# Side-chain replacements in a minibinder against a Bacillota phosphoesterase

The target is a phosphoesterase from Bacillota.

Target sequence: MKILIISDSHGDNNAVISVINKEKPEMLIHLGDVENDIFEIEQALGVPSVPAIFIRGNCDLYDKRLRQVAVFELKGHRFFASHGHLQRASWEYSNLVYSAEENDCDIALYGHTHVPLDEEFGDVRVLNPGSISRPRGGSKKSYIIMDMDDDGEYSVEFKNI

Starting minibinder: MRLEKKKEKFDDKEFLLVKVFLDGELVVEAVSSINNKTPFAYVQVYDPNDVATFKRFDKKLSEEELVKLALEAAEEEKKK

The predicted pose of the binder on its target:
Amino acid sequence: MKILIISDSHGDNNAVISVINKEKPEMLIHLGDVENDIFEIEQALGVPSVPAIFIRGNCDLYDKRLRQVAVFELKGHRFFASHGHLQRASWEYSNLVYSAEENDCDIALYGHTHVPLDEEFGDVRVLNPGSISRPRGGSKKSYIIMDMDDDGEYSVEFKNI
Amino acid sequence: MRLEKKKEKFDDKEFLLVKVFLDGELVVEAVSSINNKTPFAYVQVYDPNDVATFKRFDKKLSEEELVKLALEAAEEEKKK
């Protein structure tokens, strides 16, 4: 199962759509600060044939399809997804990790910082795809491809535009 | 509580889509493949406590099963 994980596109739907067309994922997770029409992204993705989860970031206008948090299970792994601005992920990761642990998650996804990250904190793997449009901290425009098999083994690949 | 059912088509493939609304607000999207070589279904819930949940099945569901699942999920949200 090929999962596209992106964040902080800040209105650049064309960058998002370009990556969708290149990678042809089976699921999209957008971790917030989309600041544009998510219907355009959904059409390019092929919803409902390819499901999408959209998280609300600090720069997003209110939309009921954008959620503050997502908690879900894929291939035996439990995910906690948040933008990270409410967990103060710019300063420390303890609130993000605690939230993941409270929900029995082994994978935590966040954005907000525009800087890619792949680190383990206790039994939780913390992943940030960086920004697909506005990277910070000397990083490049980036996204994650996660490939999960039926045995619950998975790979994480950071890719650049 | 309002329920919508329809068939959608994308890239030569057909899908059954069920949406449930509470007070005009979308709370559940449930989908099943119809003729996909690798059948699947999923339910996506938009929780009023601002938490999204998602569940995937590696099988297709009948219209009756999908509607039942969507209504059950919506009743759970109504209690919150």

All structures and outcomes here are computed predictions, and none comes from a binding measurement.

## Tyr46 to Asn

Replacing binder Tyr46 with Asn sharply lowers predicted affinity relative to the starting design. The tyrosine, on the binder's fourth strand, lies against target Arg67, whereas the Asn variant cannot be placed reliably on the target. A short amide probably cannot supply the broad surface that a ring offers an arginine. Tyr46 stays.

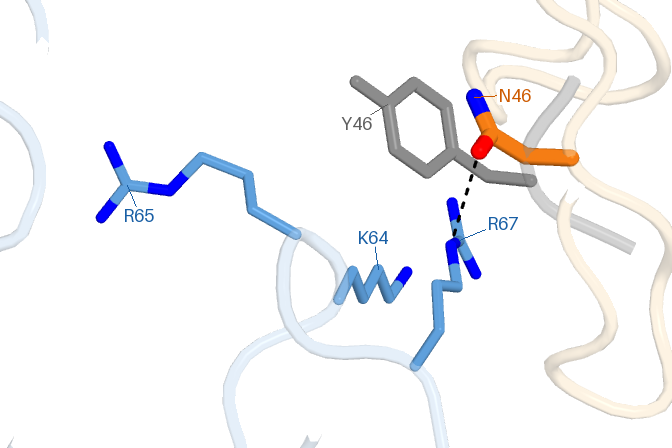
Binder Tyr46 to Asn beside target Lys64, Arg65 and Arg67, with the old side chain gray, the new one orange and target residues blue. Only one of the repeated predictions is pictured each time, with dashes for its possible hydrogen bonds; only those that persist from model to model count as bonds in the text.

## Ala52 to Ile

Carrying Ala52 to Ile, the binder is predicted to bind far more strongly than the starting design. This fifth-strand position keeps its backbone hydrogen bonds to target Val69 and Val71 and its packing against target Arg67 and Ala70. Isoleucine also reaches target Ile53, which suggests that it fills hydrophobic space left empty by alanine. Binder Asp50 loses its salt bridge to target Arg67, evidently an affordable cost. Ile52 is carried forward.

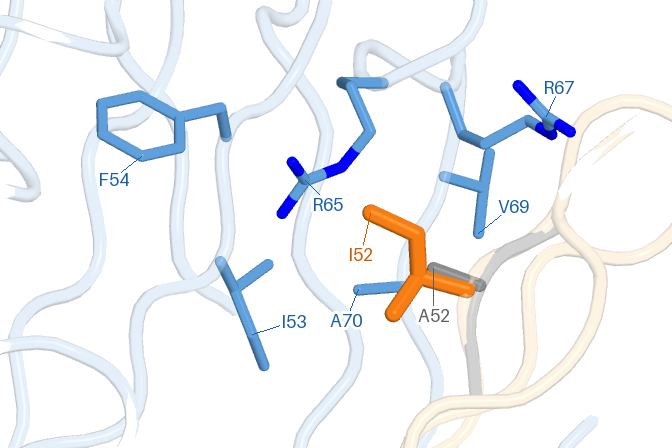
Binder Ala52 to Ile among target Ile53, Arg67, Val69 and Ala70.

## Asp50 to Tyr

The Asp50 to Tyr variant, set against the best design so far, is a much weaker predicted binder. On the fifth strand, Asp50 forms a salt bridge with target Arg56, rests against target Arg67 and Gln68, and hydrogen-bonds to the target backbone at Gln68 and Val69. Tyrosine leaves the binding mode uncertain, perhaps because it removes the charge and adds bulk. Asp50 is retained.

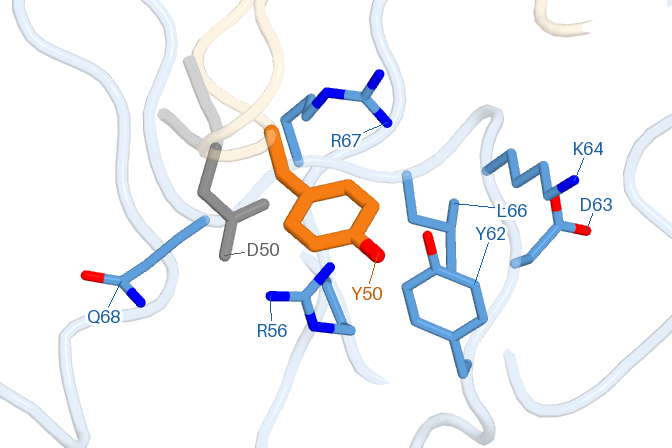
Binder Asp50 to Tyr, overlaid on the earlier design's pose, near target Arg56, Arg67 and Gln68.

## Ile52 to Tyr

Changing binder Ile52 to Tyr greatly hurts modelled binding. Isoleucine sits among target Ile53, Arg67 and Ala70, but no dependable complex emerges with tyrosine. The long, rigid ring may not fit this space without disturbing the adjoining backbone hydrogen bonds. The design keeps Ile52.

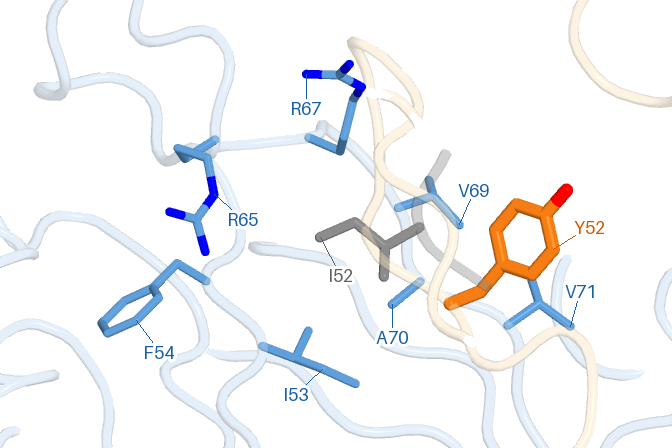
Binder Ile52 to Tyr, overlaid on the earlier design's pose, near target Ile53, Arg67 and Ala70.

## Phe54 to Met

For binder Phe54 to Met, predicted affinity is about flat. The ring, on the fifth strand, covers a hydrophobic patch of target Met27, Pro51, Ile53, Phe72 and Leu74. Methionine keeps only the Met27 contact, while binder Arg56 gains packing against target Leu74. The contacts do not readily explain why the loss costs so little. Phe54 stays.

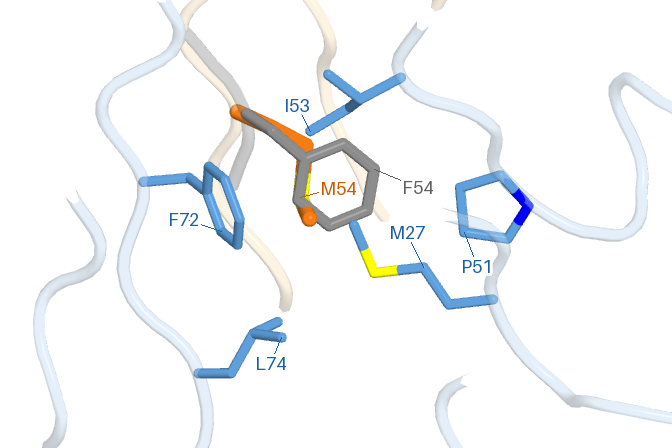
Binder Phe54 to Met beside target Met27, Pro51, Ile53, Phe72 and Leu74.

## Asp50 to Glu

Replacing binder Asp50 with Glu lowers predicted affinity by a large margin. The salt bridge to target Arg56, the residue's packing and the backbone pairing survive, but an additional hydrogen bond to the backbone of target Gln68 disappears. Binder Glu8, Tyr46 and Val51 also lose contact with target Pro48, Arg65 and Val69, respectively. Charge alone seems insufficient, and the extra methylene may shift the binder. Asp50 is kept.

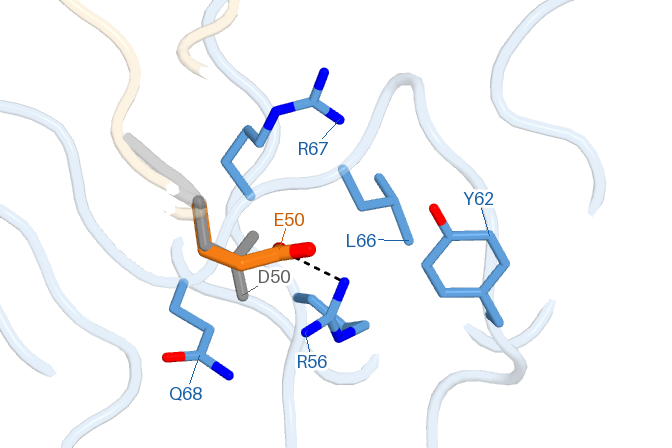
Binder Asp50 to Glu near target Arg56, Arg67 and Gln68.

## Asp50 to Thr

With Asp50 changed to Thr, the binder forms a far weaker modelled interaction than the best design so far. Its position on the target is unresolved, so new contacts cannot be assigned. Threonine is small but neutral and branched, and cannot replace the salt bridge to target Arg56. Taken with Tyr and Glu, this suggests that both the charge and the shape of aspartate matter. Asp50 remains.

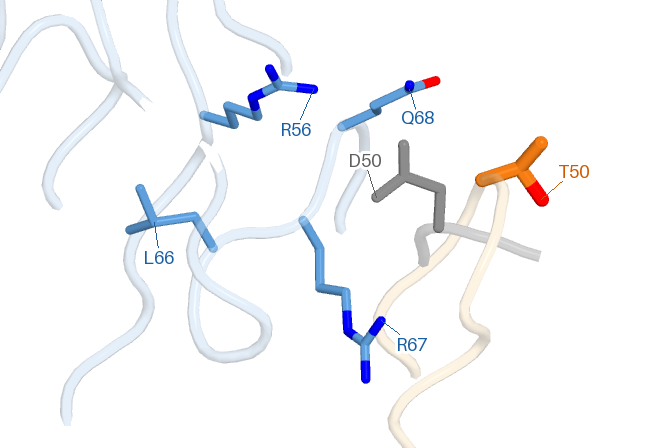
Binder Asp50 to Thr near target Arg56, Leu66, Arg67 and Gln68.

## Thr53 to Ile

The Thr53 to Ile variant is predicted to bind about as well as the best design so far. Either side chain at this fifth-strand position only grazes target Val71, so the added hydrophobic surface probably has little to bury against. Binder Arg56 picks up a contact with target Leu74, without evident benefit. The binder keeps Thr53.

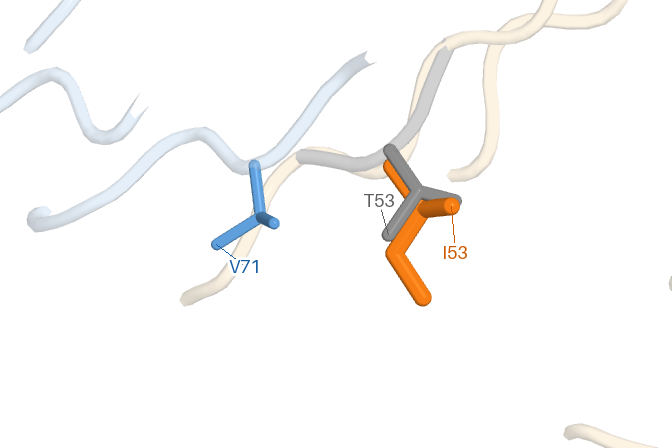
Binder Thr53 to Ile beside target Val71.

## Phe40 to Tyr

Changing binder Phe40 to Tyr helps predicted binding. On the fourth strand, phenylalanine simply leans on Ser49 in a target loop, whereas tyrosine hydrogen-bonds to both that serine's side chain and its backbone. The added hydroxyl appears to suit this polar spot.

Elsewhere, binder Phe10, Leu17 and Arg56 gain packing against target Leu45, Pro48 and Leu74, respectively, while binder Glu8 leaves Pro48. These shifts may contribute too. Tyr40 is carried forward alongside Ile52.

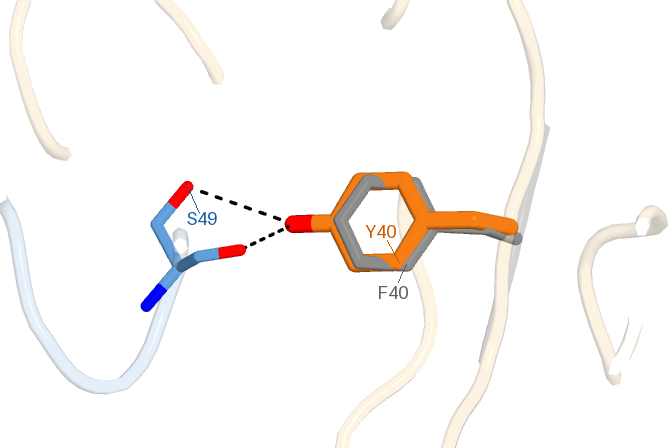
Binder Phe40 to Tyr beside target Ser49.

## Val51 to Thr

For binder Val51 to Thr, computed affinity holds roughly level. Both side chains lie against target Val69 from the fifth strand. Their similar branched shapes probably preserve the contact even when a hydroxyl replaces a methyl. Val51 stays.

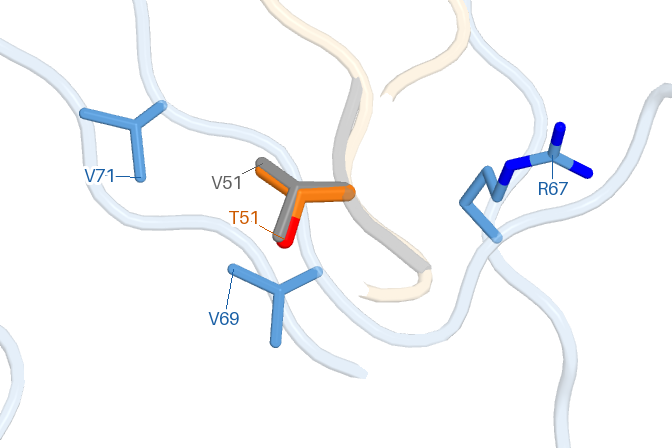
Binder Val51 to Thr near target Arg67, Val69 and Val71.

## Tyr46 to Asn, with Tyr40 and Ile52 present

Replacing binder Tyr46 with Asn in the current design sharply reduces predicted affinity. The ring here contacts both target Arg65 and Arg67, and without it the complex is again poorly defined. The gains at binder positions 40 and 52 apparently cannot compensate. Tyr46 is retained.

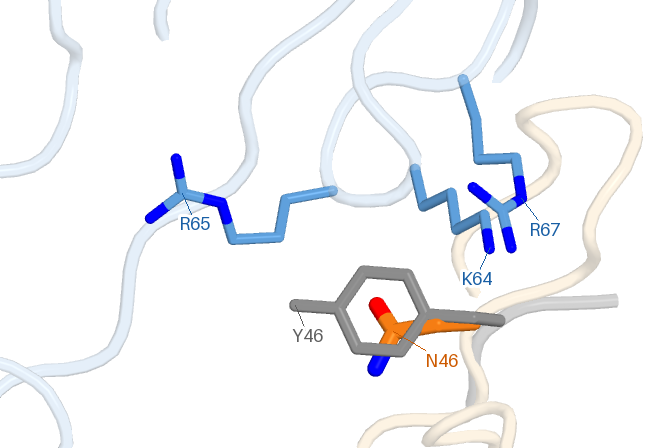
Binder Tyr46 to Asn, overlaid on the earlier design's pose, near target Lys64, Arg65 and Arg67.

## Asp11 to Lys

Carrying Asp11 to Lys, the binder roughly matches the best design so far in predicted strength. Neither residue makes a lasting contact with the target from this binder loop, which probably explains why reversing the charge matters so little. The replacement is not adopted.

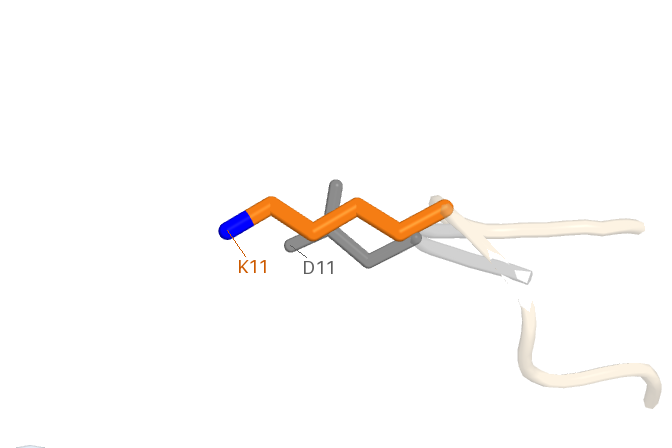
Binder Asp11 to Lys, with no target residue near enough to be drawn.

## Phe15 to Trp

The Phe15 to Trp variant is a weaker predicted binder than the best design so far. From the second strand, either ring meets target Pro48 and Ser49. With tryptophan, however, binder Tyr40 loses its hydrogen bond to the Ser49 side chain, and binder Phe10 and Leu17 part from target Leu45 and Pro48, respectively, although binder Glu8 regains Pro48. The larger ring seems to unsettle its neighbours. Phe15 stays.

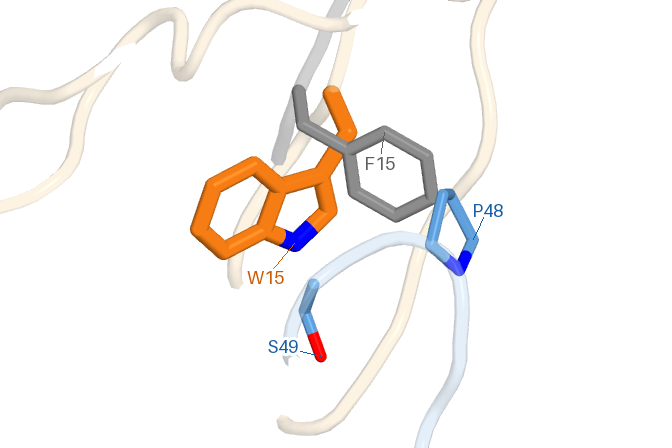
Binder Phe15 to Trp beside target Pro48 and Ser49.

## Phe54 to Met, with Tyr40 and Ile52 present

Changing binder Phe54 to Met in the current design makes little difference to modelled binding. Methionine again touches target Met27 and gives up the rest of the hydrophobic patch, and binder Tyr46 loses contact with target Arg65. The ring appears less important than its extensive packing suggests, for reasons the contacts leave open. The binder keeps Phe54.

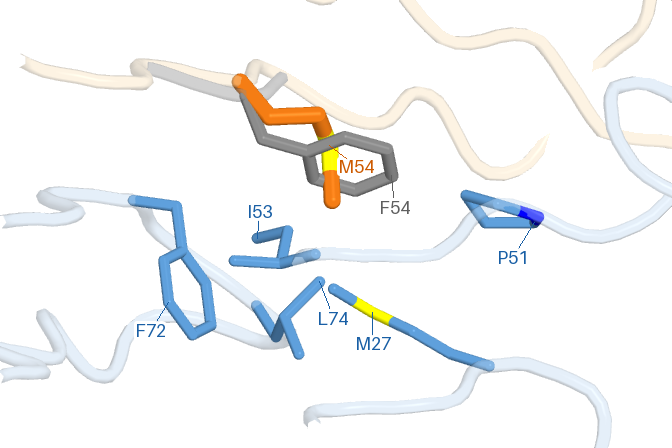
Binder Phe54 to Met near target Met27, Pro51, Ile53, Phe72 and Leu74.

## Ile52 to Ala

For binder Ile52 to Ala, predicted affinity is steeply down. The backbone hydrogen bonds to target Val69 and Val71 persist, but alanine falls short of target Ile53. Binder Phe54 also loses that residue, while binder Tyr46 and Val51 lose target Arg65 and Val69, respectively. This reversal supports the idea that isoleucine fills a gap and helps seat the surrounding side chains. Ile52 remains.

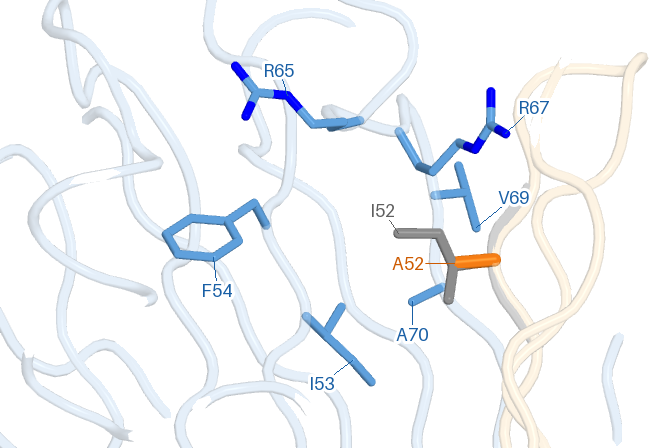
Binder Ile52 to Ala among target Ile53, Arg67, Val69 and Ala70.

## Tyr46 to Asp

Replacing binder Tyr46 with Asp greatly lowers predicted affinity. An acid might seem a natural partner for target Arg65 and Arg67, which the tyrosine lies against, yet the variant has no trustworthy bound arrangement. As with Asn, the likely problem is lost reach and packing surface, which a negative charge does not make up for. Tyr46 stays.

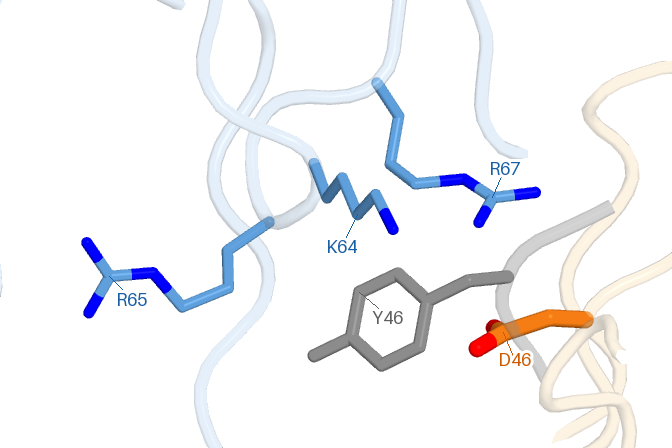
Binder Tyr46 to Asp near target Lys64, Arg65 and Arg67.

## The resulting design

The best design overall carries Phe40 to Tyr and Ala52 to Ile. It is predicted to bind far better than the starting design, and its interface is modelled with confidence.

Final sequence: MRLEKKKEKFDDKEFLLVKVFLDGELVVEAVSSINNKTPYAYVQVYDPNDVITFKRFDKKLSEEELVKLALEAAEEEKKK

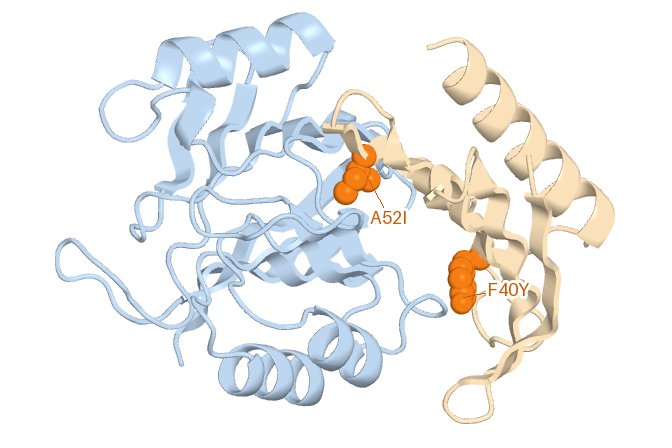
The whole final complex, with the target pale blue, the binder pale orange and the side chains that differ from the start as orange spheres.

## What this target wants from a binder

The predictions favor a binder strand that pairs with the backbone of target Gln68, Val69 and Val71 and carries closely fitting side chains. At binder position 52 they favor isoleucine, a medium-sized hydrophobic residue that reaches target Ile53. At position 50 they favor aspartate, a short acid facing target Arg56. On the neighbouring strand, they favor tyrosine at position 46, to lie against target Arg65 and Arg67, and at position 40, to hydrogen-bond with target Ser49. Phenylalanine is preferred at position 15, against target Pro48 and Ser49.

Binder replacements that leave predicted affinity about level are Lys11, Thr51, Ile53 and Met54. The predictions argue against short polar residues at binder position 46, against Glu, Thr or Tyr at 50, against shrinking 52 to Ala or enlarging it to Tyr, and against the extra bulk of Trp at 15.